Client: Which surface of the target does the binder cover?

Consultant: A mostly helical face of a YozE SAM-like domain-containing protein from Bacillales. Plausible as they may be, all the structures and binding effects here are computed, not measured.

Client: The target sequence is: MTLQDALYNWLSIKKVSEERPEDQAAKDTLQFFDEILREDHHVSNPSVNLQEENYEVGYMIETTHFKTSFPRDYIDALWESIEAEPKYN

The starting minibinder, 74 residues long, is: GPTPKNRRRLEELGQDVIDTFEEIVAVLEDFSSAEDKDRLEFLANHLVYLIARLANYAIEVYNRIESGENTDDD

Here is the predicted structure of the unmutated complex.
């Protein structure tokens, strides 16, 4: 899994976990992608800044700072799909 | 004997497992029609989440049996 894909997946499930704080599956999935970022890509201190149309992710690899962004609708899509499930309505 | 509340909880967990499995099958079928990498990544993340949900339901059933919360059935 590439770094960009791992950040996308991490951010998508992070949104789900924040909106659903009692959802253990969201926490476990978030931990799964957090471990990929840390173990496979050496990412530390990931942070998120929500802008009007984008999520901006800042992170570190060793001592270097990086930023990337994702369209808001791409990140929110997983949460919206989970919220649309019949058992949560 | 089981209380109505405890029996309903067990039935709900069973239905939750079945429903989650059905969602997993739907996601797997959607892989065959995925047209780009962004769609594939979305489906993969959704699948990982659903598998985690399934596992957590099974663990919760096991933990309730171990904690004695279902001993009202005894």
């Amino acid at each position: 899994m590439t770094l960009q894909d791992a950040l996308y997946n991490w951010l998508s499930i992070k949104k789900v976990s924040e909106e659903r704080p009692e959802d253990q599956a969201a926490k476990d999935t978030l931990q799964f992608f957090d471990e990929i970022l840390r173990e496979d890509h050496h990412v530390s201190n990931p942070s998120v800044n929500l802008q009007e149309e984008n999520y901006e992710v800042g992170y570190m690899i060793e001592t270097t700072h990086f930023k990337t962004s994702f369209p808001r609708d791409y990140i929110d899509a997983l949460w919206e799909s989970i919220e649309a499930e019949p058992k949560y309505n | 004997g089981p209380t109505p509340k405890n029996r309903r909880r067990l039935e709900e967990l069973g239905q939750d497992v079945i429903d989650t499995f059905e969602e997993i099958v739907a996601v797997l079928e959607d892989f065959s029609s995925a047209e780009d990498k962004d769609r594939l990544e979305f489906l993969a993340n959704h699948l990982v989440y659903l598998i985690a949900r399934l596992a957590n339901y099974a663990i919760e059933v096991y933990n309730r049996i171990e904690s004695g919360e279902n001993t009202d059935d005894d």

What does the first trial, N45S in the binder's second helix, do?

Consultant: Predicted binding is essentially unchanged. Neither version has a reliable placement on the target, so there are no contacts to compare. N45 stays.

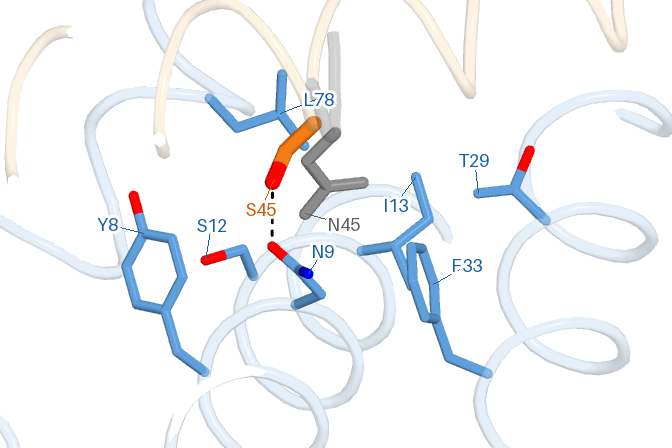
N45S near target N9, F33 and L78, with the old side chain gray, the new one orange and target residues blue. These views use one predicted model apiece and draw its polar contacts as dashes; only those that persist from model to model count as bonds in the text.

Client: What about E41L, a turn earlier in that helix?

Consultant: It is far superior by the score and becomes the best design so far. The binder now takes a definite position, with L41 against target D5 and Y8. Leucine probably helps both by removing a negative charge near D5 and by offering the tyrosine ring a nonpolar partner.

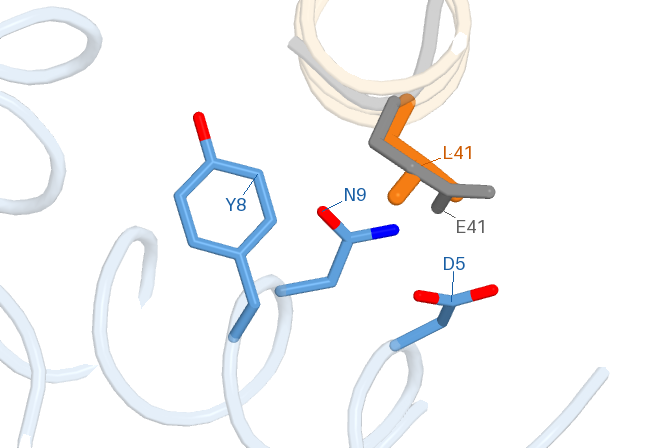
E41L with target D5, Y8 and N9.

Client: And L41F, at the same position?

Consultant: Predicted binding is reduced. Phenylalanine lies against target M1 and D5 but loses Y8. Binder F42 also leaves target S81, and binder D38 comes close to the like-charged target D5. The larger ring seems to shift the helix, so L41 is retained.

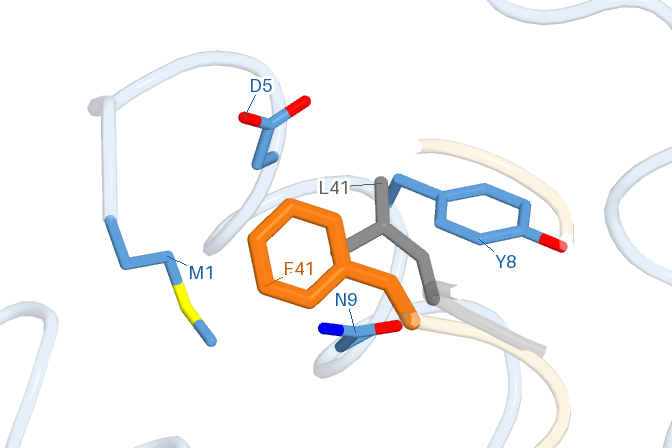
L41F with target M1, D5, Y8 and N9.

Client: How does A44I, also in the second helix, fare?

Consultant: It is predicted to boost binding greatly and is carried forward. Alanine has no consistent contact, while isoleucine grazes target N9 and F33. Elsewhere, binder D16 gains a salt bridge to target K87, L41 a backbone hydrogen bond to target N9, and V48 contact with target F32. Binder E23 moves away from the like-charged target E85, and N56 leaves target Q24. With so little direct contact, the benefit may come from reseating the whole binder.

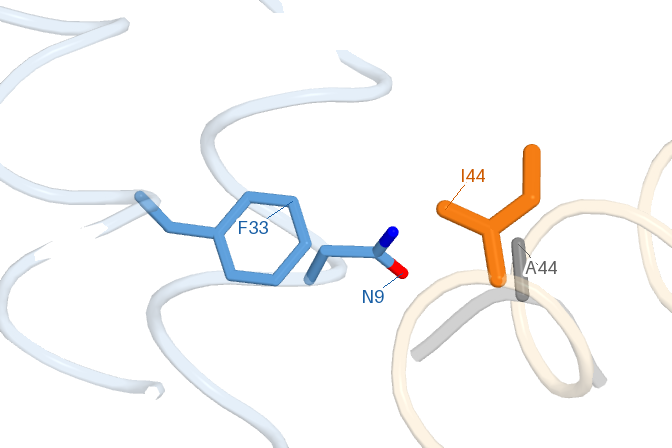
A44I beside target N9 and F33.

Client: What happens with Y49E, midway along that helix?

Consultant: Predicted binding is sharply reduced, so Y49 stays. The tyrosine hydrogen-bonds to target D23, nestles against D23, A25, A26 and I82, and makes a backbone hydrogen bond to T29. With glutamate, the binder has no dependable placement. Losing the ring and putting an acid near D23 probably both contribute.

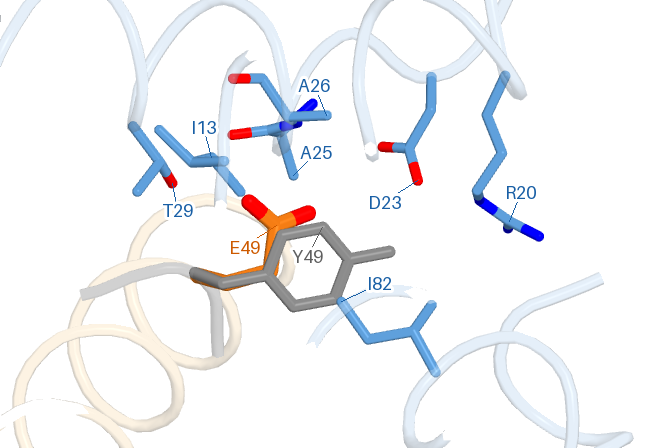
Y49E, laid onto the earlier design's pose, with target D23, A25, A26, T29 and I82.

Client: Does F42L make a difference?

Consultant: The two designs are about level by the score. Phenylalanine touches target A77, L78 and S81, whereas leucine reaches only A77, and binder D16 adds packing against target K87. The ring appears dispensable, but without a gain F42 remains.

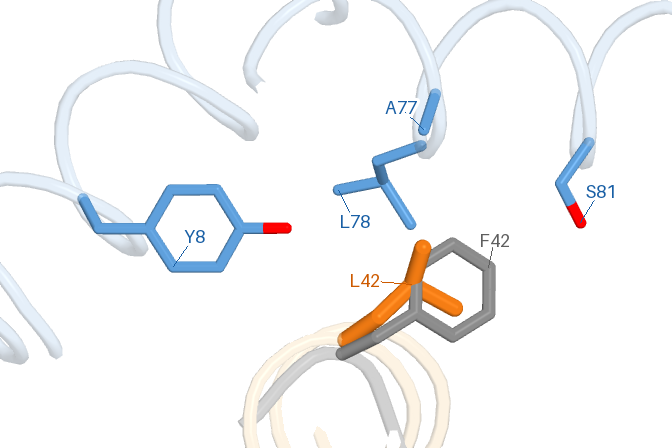
F42L with target Y8, A77, L78 and S81.

Client: And N56T, farther along the helix?

Consultant: That replacement is predicted to diminish binding. Asparagine hydrogen-bonds to target D28, which threonine only brushes. Its shorter, branched side chain probably cannot bring a donor into position. N56 is kept.

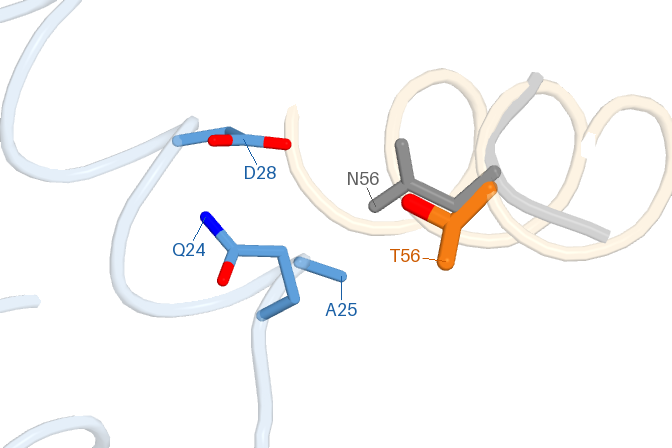
N56T near target Q24, A25 and D28.

Client: What comes of A52G, one turn back?

Consultant: It is inferior by the score, so A52 stays. Alanine rests on target A25; glycine hardly meets it, and binder N56 loses its hydrogen bond to target D28. Removing the methyl group likely loosens a close fit, and glycine may also destabilize the helix.

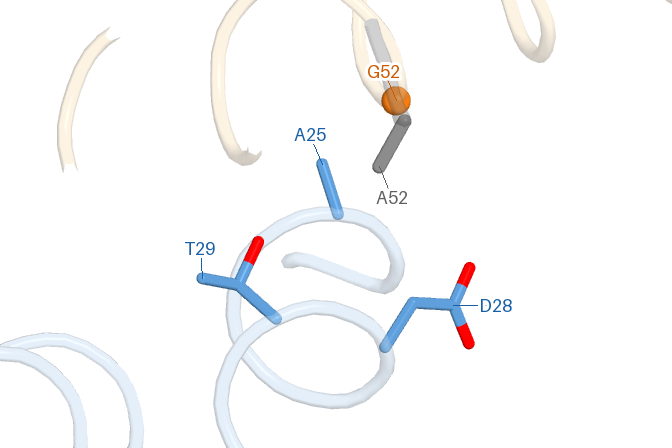
A52G with target A25, D28 and T29.

Client: How about H46L, in the same helix?

Consultant: Predicted binding is improved, making this the best design so far. Both side chains lie against target L78, so the contacts alone do not explain the gain. Plausibly, a nonpolar leucine suits that partner better than polar histidine does.

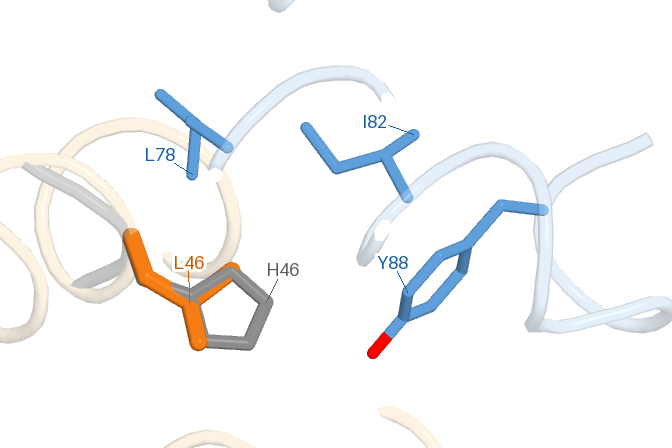
H46L with target L78, I82 and Y88.

Client: What does K37R do, near the start of that helix?

Consultant: It leaves predicted binding about the same. Lysine and arginine each form a salt bridge with target D5, suggesting that either positive group serves. K37 is retained.

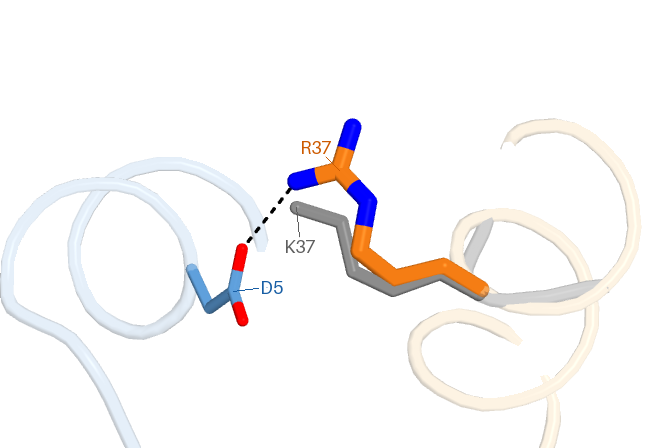
K37R beside target D5.

Client: And D38R, next door?

Consultant: This one is superior by the score and is carried forward. Aspartate only skims target Y8 and Y74, while arginine lies against both and hydrogen-bonds to Y74. Its length and flat, hydrogen-donating tip probably suit these tyrosines.

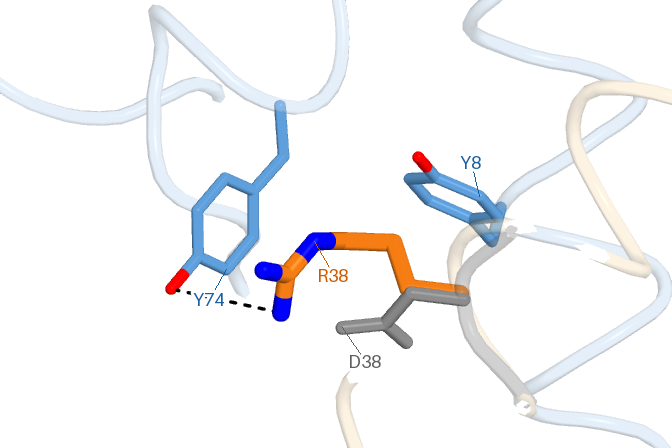
D38R with target Y8 and Y74.

Client: Back at position 45, what is the outcome of N45L?

Consultant: It is predicted to diminish binding greatly. Both residues contact target N9, F33 and L78, but only asparagine hydrogen-bonds to the N9 backbone. Binder L41 also loses its backbone bond to N9, R38 its packing with target Y8, and F42 its contact with target S81. N45 stays, and seems to hold the helix in register. Serine's earlier lack of effect says little, since that comparison has no settled interface to disrupt.

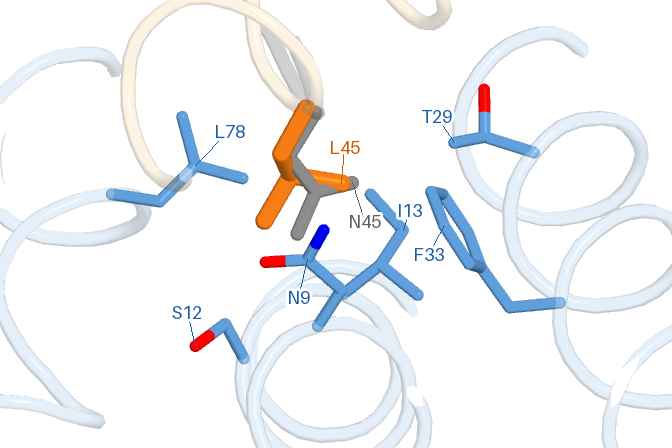
N45L among target N9, S12, I13, F33 and L78.

Client: How does F42L fare now that the binder has L46 and R38?

Consultant: Again, predicted binding is effectively unchanged. Leucine touches target A77 and L78 this time and gives up only S81, a contact that apparently matters little alone. F42 remains.

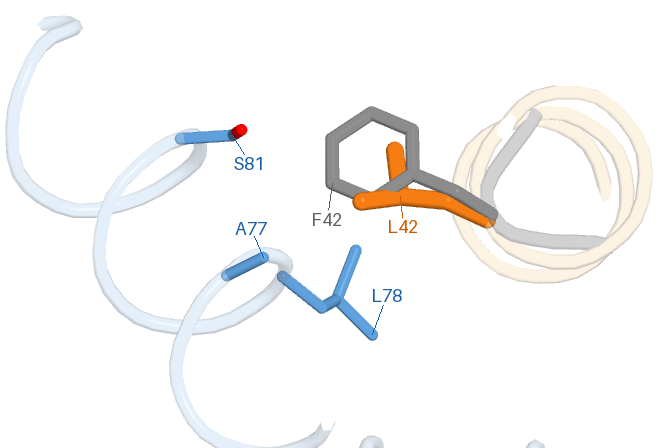
F42L against target A77, L78 and S81.

Client: What about D16R, a charge reversal in the binder's first helix?

Consultant: It is comparable by the score, and D16 stays. Aspartate forms a salt bridge with target K87 and a hydrogen bond with Y88. Arginine loses the bridge but keeps the hydrogen bond and leans on Y88, which may compensate.

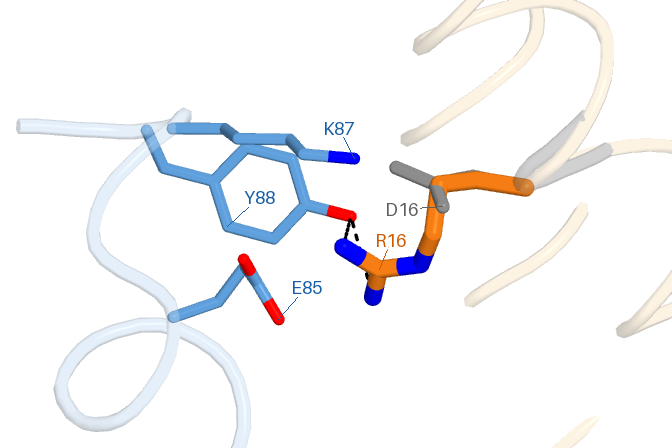
D16R near target E85, K87 and Y88.

Client: And F42K, in the second helix?

Consultant: No clear change in binding is predicted, so F42 is kept. Lysine loses target A77, still touches L78 and hydrogen-bonds to S81, while binder R38 loses its packing with target Y8. Lysine's hydrocarbon stem and polar tip may together stand in for the ring.

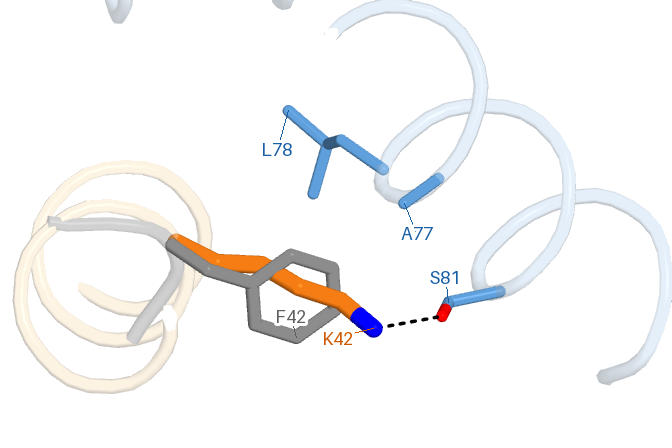
F42K with target A77, L78 and S81.

Client: What does V48Q do, in the middle of that helix?

Consultant: Predicted binding holds about steady, and V48 stays. Valine contacts target T29 and F32, and glutamine only F32. The site seems to tolerate a polar group, perhaps because that group can remain in water.

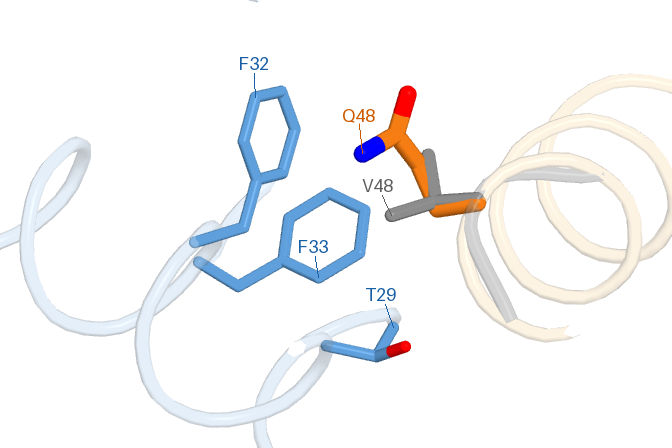
V48Q near target T29, F32 and F33.

Client: And V48M?

Consultant: It is roughly equal by the score. Methionine keeps target F32 and trades T29 for F33, apparently an even exchange. V48 is retained.

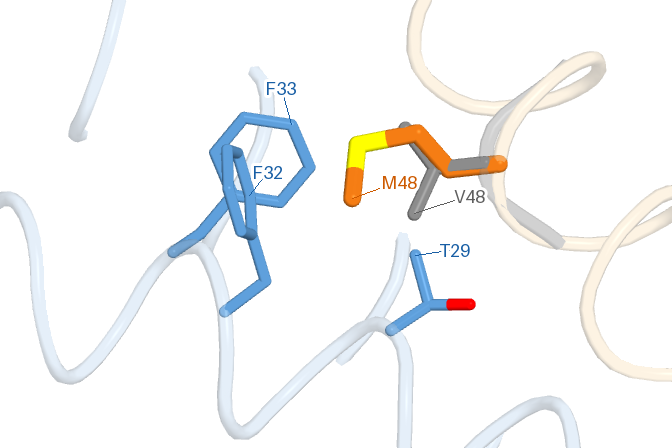
V48M with target T29, F32 and F33.

Client: How does D16E turn out, back in the first helix?

Consultant: Predicted binding is much the same, so D16 remains. Glutamate preserves the salt bridge to target K87 and the hydrogen bond to Y88, and adds packing against both. The cost of ordering a longer side chain may cancel that addition.

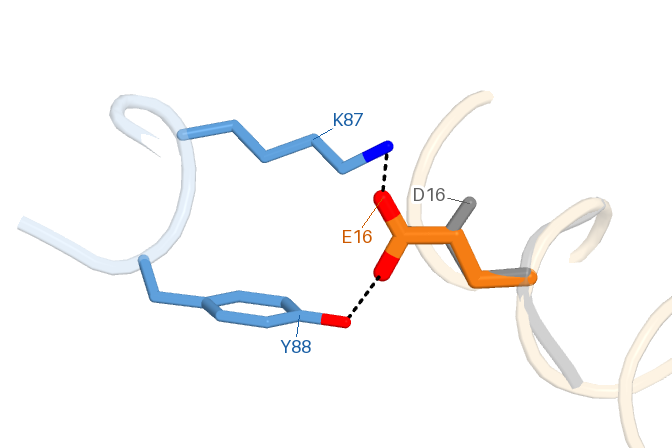
D16E beside target K87 and Y88.

Client: Which design is best overall?

Consultant: The one combining E41L, A44I, H46L and D38R. It is far superior to the start by the score, and its interface is predicted with confidence.

Its sequence is: GPTPKNRRRLEELGQDVIDTFEEIVAVLEDFSSAEDKRRLLFLINLLVYLIARLANYAIEVYNRIESGENTDDD

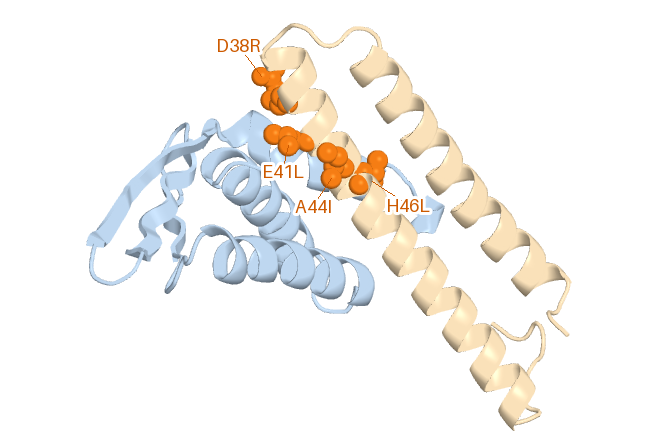
The whole final complex, with the target pale blue, the binder pale orange and side chains that differ from the start as orange spheres.

Client: So what does this target want from a binder?

Consultant: The predictions favor one main helix that combines nonpolar packing with well-placed hydrogen bonds. At its center are binder N45, whose amide reaches the backbone of target N9, and Y49, whose ring and hydroxyl suit the patch around target D23. Toward one end, they favor leucine at binder position 41 against target Y8, and arginine at 38 against target Y8 and Y74. Toward the other, they favor alanine at 52 against target A25, and asparagine at 56 for target D28. Leucine at 46 suits target L78. Isoleucine at 44 is strongly preferred to alanine, although it is not among the final design's steady contacts.

Binder positions 16, 42 and 48 tolerate every replacement tried, and 37 accepts lysine or arginine. The predictions argue most strongly against glutamate at 41 or 49 and leucine at 45, and also against phenylalanine at 41, glycine at 52 and threonine at 56.